Target: Polymerase nucleotidyl transferase domain-containing protein

Target sequence: MAKTKEESKIGEIVVELFKQRGLSISKVVVFGSYAAGLQKNDSDIDLIIVSSDFREKSIFEKVELTTGIGWELVKRTKKPFDLMYYSDIEWEEGNSLIINAAKESGKVIYG

Starting minibinder: SAERRRRRQRIIDAVRDVRDSLELFSAEATGRSPVTFSPGVLAEALRQILKHGRAAVHEFRKLMAQ

The two are predicted to dock like this:
Amino acid sequence: MAKTKEESKIGEIVVELFKQRGLSISKVVVFGSYAAGLQKNDSDIDLIIVSSDFREKSIFEKVELTTGIGWELVKRTKKPFDLMYYSDIEWEEGNSLIINAAKESGKVIYG
Amino acid sequence: SAERRRRRQRIIDAVRDVRDSLELFSAEATGRSPVTFSPGVLAEALRQILKHGRAAVHEFRKLMAQ
């Protein structure tokens, strides 16, 4: 529902980092224990980033396009992240187990 | 039921995708691919492939518990 201050910060950082690389963003979604309010101290924040620039890209190509974003996010927030990258087409199709879980229990923090 | 069959099929598809991704990883890591990625990119890609595998295990356990 309403975004926390931390969620807003996460969304802003991701948007900034993508903009610096000329990459678009369709959505940023938190899911898993963080979204459920069950975050334990050492748990990674599960984060999905959706972009039309990931269309027809392999997981290797998506990771190459986003090199350093995870590191910068950790530096600015002091929290560990588990990042997943999907195209807007993949997000809409709903054929991924991870996307389905995020749609059921996740929270859109940008988009 | 149709829902149970759809859930089972999504698990099977996810496992196939993990298999295919690991084959590509192996080709990239051993230099058998025409495209070369840095060790950092390969390590992070592997981490994400394994997360997909863990999701499939989780869903399989849920299906078998019904």

All structures and outcomes here are computed predictions, and none has been confirmed by experiment.

## Round 1

What does F25V do in the binder's first helix?

It is expected to reduce affinity. Valine still meets target Phe60, but probably covers less of the ring than binder Phe25 does, and binder Gln48 loses contact with target Ile59. The starting sequence remains the working design.

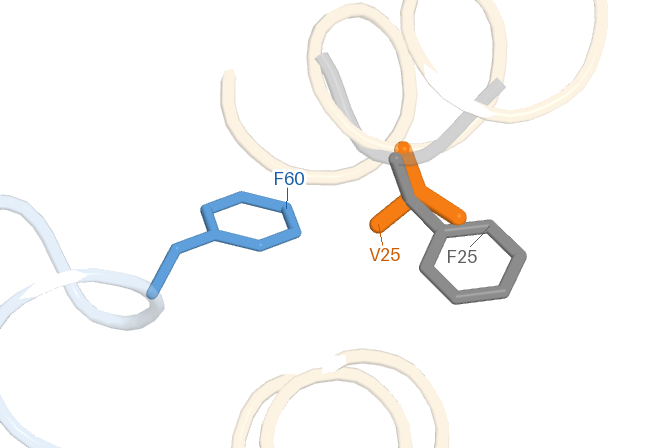
F25V beside target Phe60, with the old side chain in gray, the new one in orange and target residues in blue. Each close-up shows one of several predicted models, with close polar atoms joined by dashes; a bond that most other predictions lack is treated as absent in the text.

## Round 2

How does Q48V/I49W fare in the second helix?

The pair scores far below the working design and is dropped. Binder Gln48 lies against target Ile59, Met84 and Tyr85 and hydrogen-bonds to the Leu83 backbone, while binder Ile49 also meets target Ile59. Valine cannot make that bond and tryptophan may crowd the site, but the variant cannot be placed reliably, so the cause is uncertain.

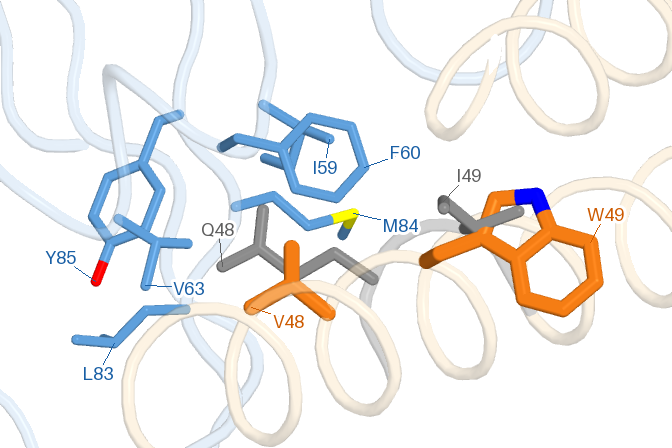
Q48V/I49W with target Ile59, Leu83, Met84 and Tyr85.

## Round 3

What follows from S21N in the first helix?

This change is expected to enhance affinity greatly, and it joins the working design. Serine only grazes target Phe60, whereas the longer asparagine brushes both Ile59 and Phe60. Binder Gln48 and Ile49 meanwhile lose contact with target Ile59. These small shifts do not explain so large a gain.

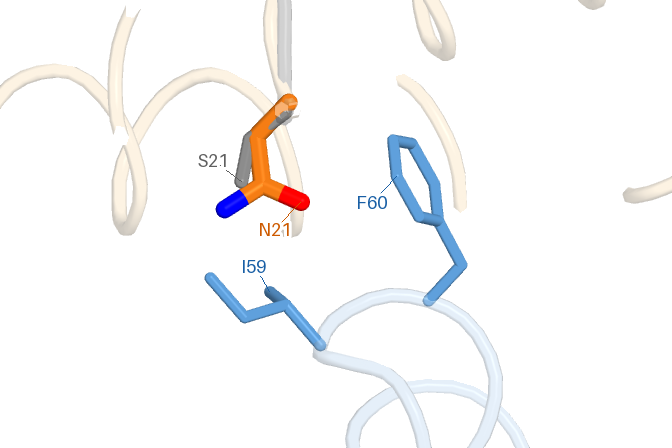
S21N near target Ile59 and Phe60.

## Round 4

Does L24I, also in the first helix, matter?

Yes: it underperforms badly in silico, so leucine stays. Both isomers rest on target Phe60, while binder Gln48 trades target Tyr85 for Ile59. Isoleucine branches closer to the backbone, which may alter how the binder sits.

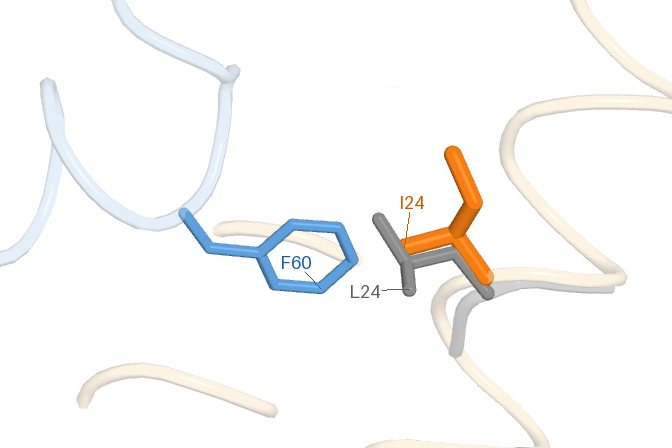
L24I beside target Phe60.

## Round 5

What happens with F37Q in the binder's loop?

The variant is less likely to bind, by the model, and is set aside. Binder Phe37 lies across target Phe60, Glu61 and Glu64, but glutamine only skims Phe60 and Glu64. A flexible amide seems a poor substitute for the broad ring.

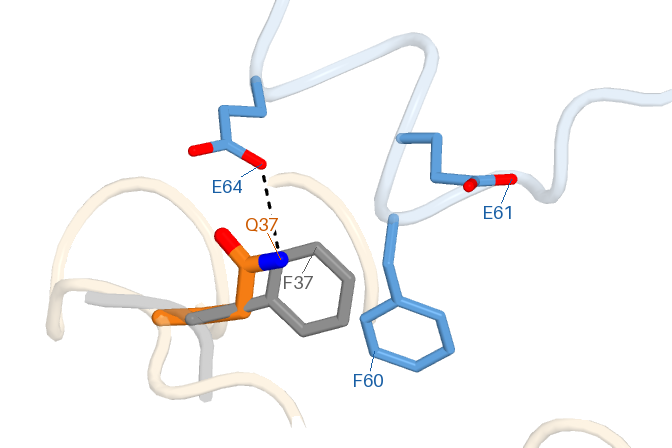
F37Q with target Phe60, Glu61 and Glu64.

## Round 6

How does R10K in the first helix compare?

It scores about level with the working design, which keeps Arg10. Arginine lightly touches target Gly94, Asn95, Leu97 and Asn100. Lysine retains the positive charge and hydrogen-bonds to the target's Gly94 backbone, with no evident benefit.

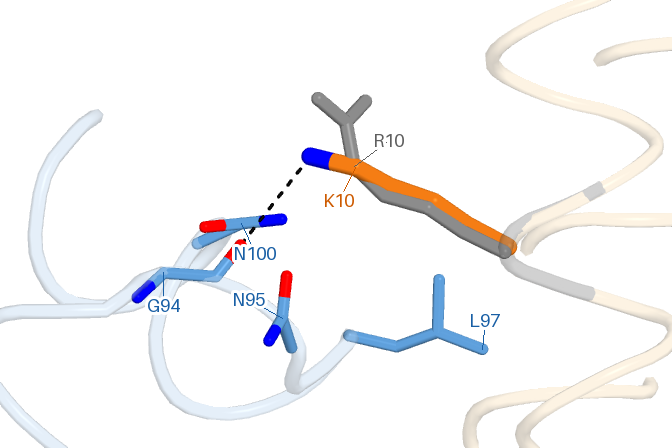
R10K near target Gly94, Asn95, Leu97 and Asn100.

## Round 7

What comes of A14I/A45V, one change in each helix?

The pair is predicted to destabilize the complex severely, and both alanines stay. Binder Ala14 sits against target Leu97, and binder Ala45 against target Phe60. The variant has no dependable bound arrangement. Branched side chains may lack room here, though either change could be responsible.

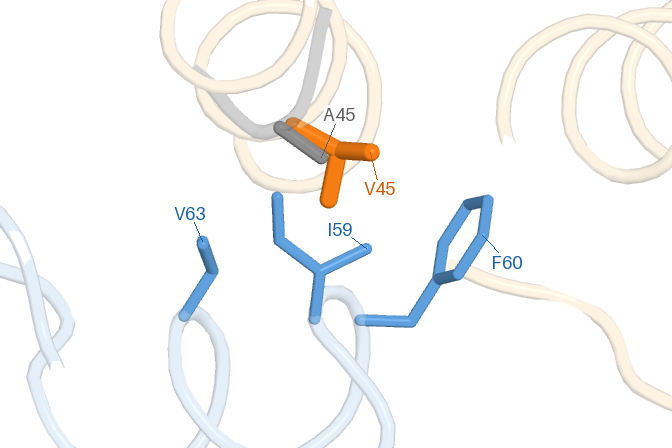
A45V with target Ile59, Phe60 and Val63.

## Round 8

Where does Q48M/E59W in the second helix rank?

It scores far below the working design and is not kept. Binder Met48 keeps target Tyr85 and gains Ile59, but gives up Met84 and the hydrogen bond to Leu83. Binder Trp59 reaches target Phe31 and Ala101 as well as Leu97, which glutamate already touches. The wider contact does not rescue the pair, and the two effects cannot be separated.

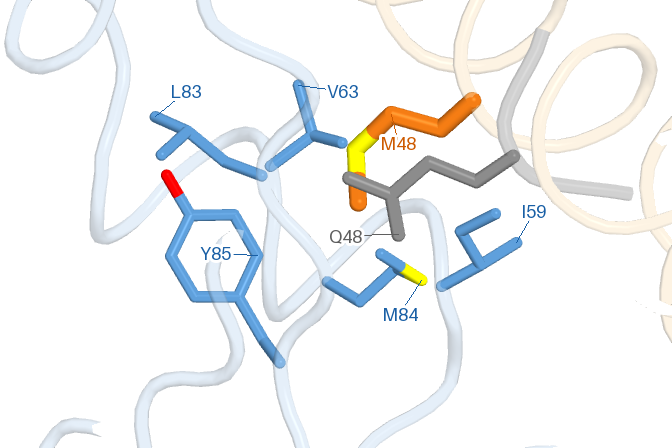
Q48M with target Ile59, Leu83, Met84 and Tyr85.

## Round 9

What does E59L do alone in that helix?

It is expected to reduce affinity sharply, so glutamate stays. Leucine touches target Leu97 as glutamate does, and binder Gln48 and Ile49 regain target Ile59. The contacts leave the drop unexplained.

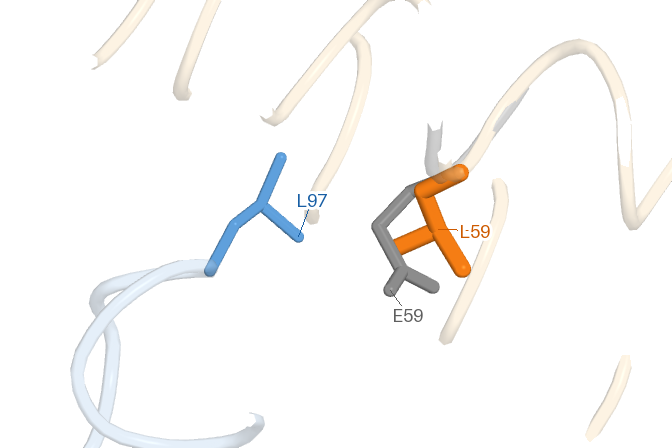
E59L beside target Leu97.

## Round 10

How does the second helix respond to K51Y/H52P?

By the model, this variant is far less likely to bind, and it is discarded. Binder Lys51 forms salt bridges with target Asp46 and Asp82, while binder His52 rests on target Met84 and Ile98. No trustworthy complex emerges after the changes. Tyrosine removes the charge and proline tends to break helices, so either could contribute.

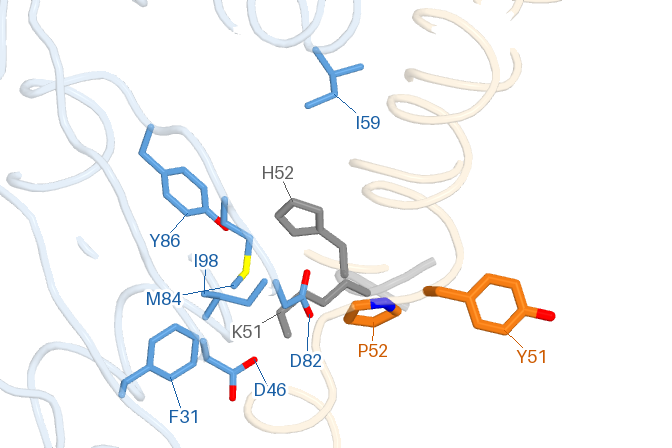
K51Y/H52P with target Asp46, Asp82, Met84 and Ile98.

## Round 11

What is the effect of E28Y/E59F, in the first and second helices respectively?

The pair outperforms the working design in silico and is carried forward. Binder Glu28 has no lasting target contact, whereas Tyr28 joins the side chains around target Phe60. Binder Phe59 keeps target Leu97 and adds Ala101. Elsewhere, binder Arg10 gains a hydrogen bond to target Asn100, and binder Gln48 regains target Ile59. Extra aromatic packing may help, but neither change is tested alone.

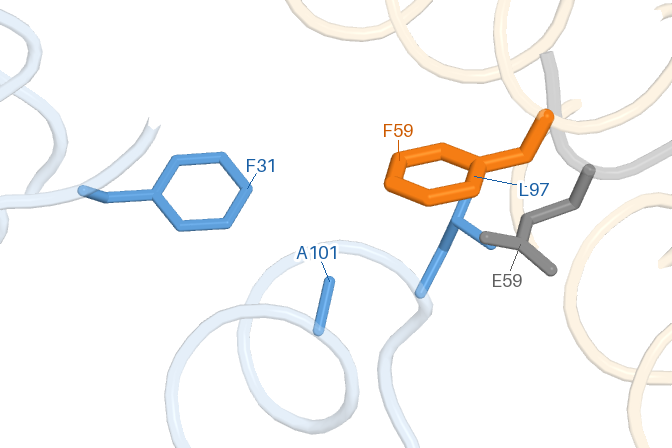
E59F with target Phe31, Leu97 and Ala101.

## Round 12

What does Q48I/F59D do in the second helix?

It is predicted to stabilize the complex, and both changes enter the working design. Binder Ile48 holds target Ile59 and Tyr85 without glutamine's hydrogen bond to Leu83. Binder Asp59 keeps target Leu97 but loses Ala101. Binder Arg10 and Ile49 also release target Asn100 and Ile59, respectively. Isoleucine may suit its nonpolar neighbours, but the contacts do not account for the gain or assign it to either change.

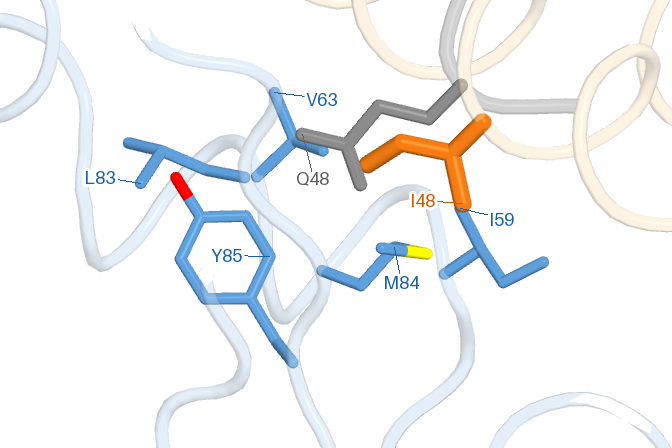
Q48I with target Ile59, Leu83 and Tyr85.

## Round 13

How does A14F/V41Y, spanning both helices, turn out?

It underperforms heavily in silico and is dropped. Binder Ala14 meets target Leu97, and binder Val41 meets target Val63 and Glu64. The new rings may be too bulky for these sites, although the variant's placement is too uncertain to tell.

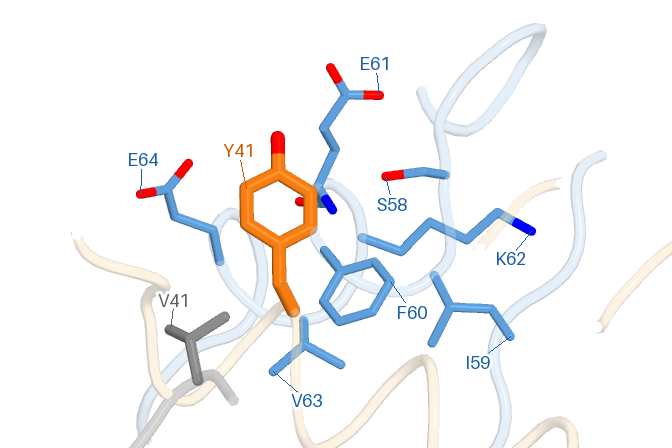
V41Y, with the variant overlaid on the working design's pose, near target Phe60, Val63 and Glu64.

## Round 14

What about R10H/I49Q, again one change per helix?

The pair is expected to reduce affinity greatly, so neither is kept. Binder His10 settles against target Leu97, which arginine only brushes. Binder Ile49, now resting on target Phe60, gives way to a glutamine that merely grazes target Ile59. Binder Val41 and Ala45 gain contacts, but binder Ala55 loses target Ile98. Lost nonpolar packing at position 49 is one possible cause.

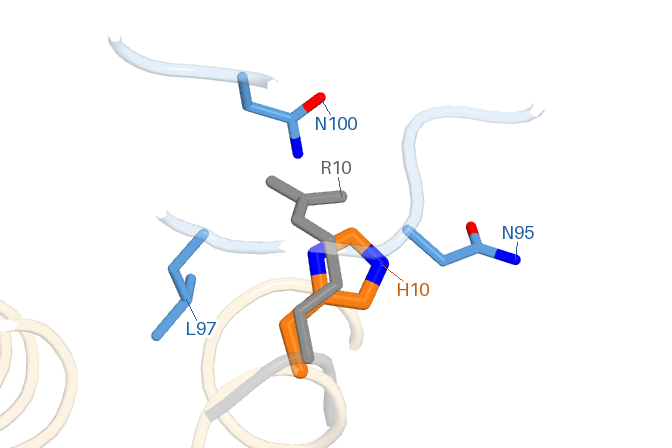
R10H near target Asn95, Leu97 and Asn100.

## Round 15

What results from F37E/E44K, in the loop and second helix?

The variant scores far below the working design and is rejected. It replaces binder Phe37, which covers target Phe60, Glu61 and Glu64, and reverses the charge of binder Glu44 beside target Val63. Its new contacts cannot be read reliably, but the target's two glutamates might repel binder Glu37.

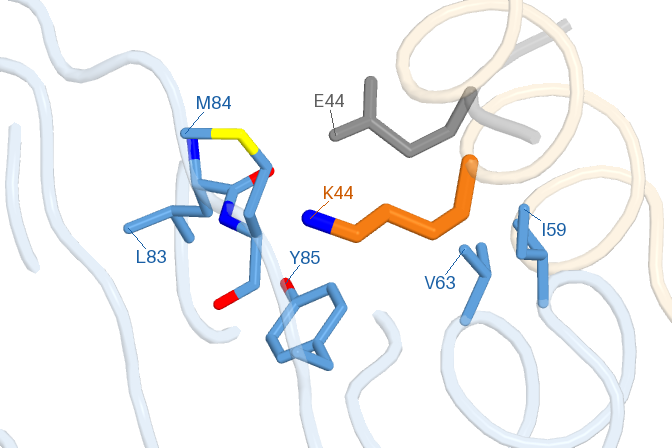
E44K, with the variant overlaid on the working design's pose, near target Ile59, Val63 and Tyr85.

## Round 16

Does D17N/A55Q, in the first and second helices, make a difference?

Predicted affinity is essentially unchanged, and the working design stands. Neither residue at binder position 17 holds a steady contact. Binder Gln55 keeps alanine's contact with target Ile98 and extends to Leu97, without a net gain for the pair.

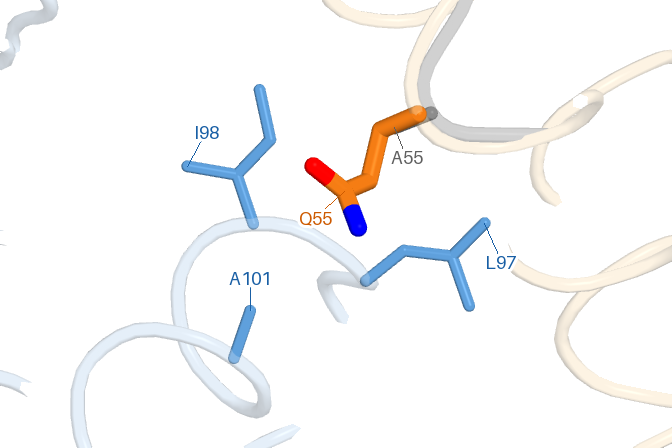
A55Q with target Leu97, Ile98 and Ala101.

## Round 17

How does N21I/I48V, one change in each helix, perform?

It is predicted to destabilize the complex strongly and is left behind. Binder Asn21 skims target Ile59 and Phe60, while binder Ile48 lies against target Ile59 and Tyr85. The variant finds no convincing docked position. Losing the amide, shortening residue 48, or both could be the reason.

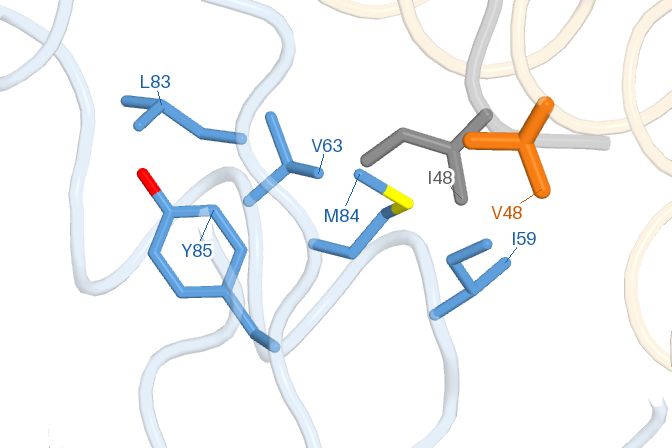
I48V with target Ile59, Val63 and Tyr85.

## Round 18

What does I49V/H52F do in the second helix?

The variant is much less likely to bind, by the model, and is not adopted. Binder Ile49 meets target Phe60, and binder His52 now hydrogen-bonds to target Tyr86 while touching Ile98. Valine has less reach and phenylalanine cannot form that bond, but without a reliable complex these explanations remain tentative.

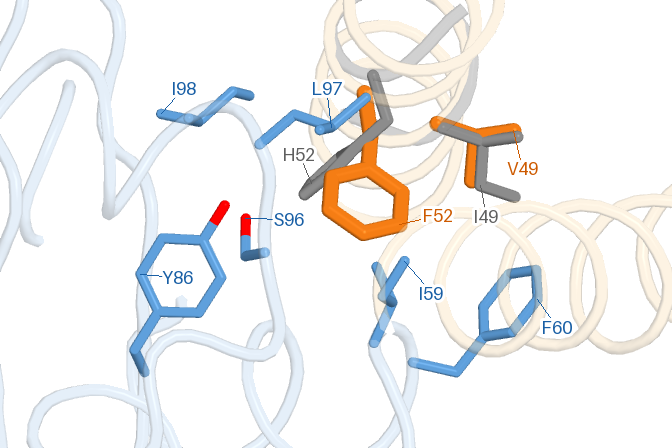
I49V/H52F with target Phe60, Tyr86 and Ile98.

## Round 19

How does A55Q fare by itself in the second helix?

It scores about the same as the working design, so alanine stays. Glutamine again adds target Leu97 to the existing contact with Ile98, suggesting that this position has room for a longer side chain but no need of one.

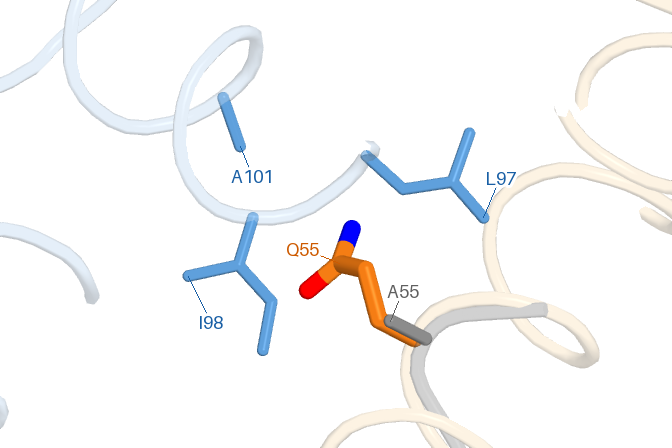
A55Q alone, with target Leu97, Ile98 and Ala101.

## What the predictions favor

The best design carries S21N/E28Y/Q48I/E59D, scores far above the start and has a confidently predicted interface.

Its sequence: SAERRRRRQRIIDAVRDVRDNLELFSAYATGRSPVTFSPGVLAEALRIILKHGRAAVHDFRKLMAQ

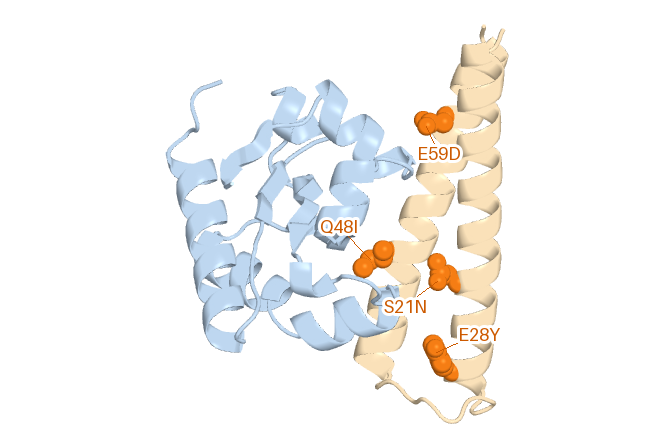
The final complex, with the target in pale blue, the binder in pale orange and the side chains that differ from the start as orange spheres.

The predictions favor a largely nonpolar cradle around target Phe60, built from binder Leu24, Phe25, Tyr28, Phe37, Leu42, Ala45 and Ile49. Single changes support leucine at 24, phenylalanine at 25 and 37, and asparagine nearby at 21. Tyr28, Ile48 and Asp59 are supported only as members of pairs.

Along the target's strands, the favored binder offers positive charge: Arg47 pairs with target Asp82, and Lys51 with target Asp46 and Asp82. Binder Ile48 supplies a nonpolar surface for target Ile59 and Tyr85, and binder His52 a hydrogen bond for target Tyr86. Binder Ala14, Ala55 and Asp59 cover target Leu97 and Ile98.

Lysine at binder position 10, asparagine at 17 and glutamine at 55 appear tolerated, while leucine at 59 is strongly disfavored. Paired changes suggest, less firmly, avoiding extra bulk at 14, 41 and 45, valine at 48, negative charge at 37, and replacement of Ile49, Lys51 or His52.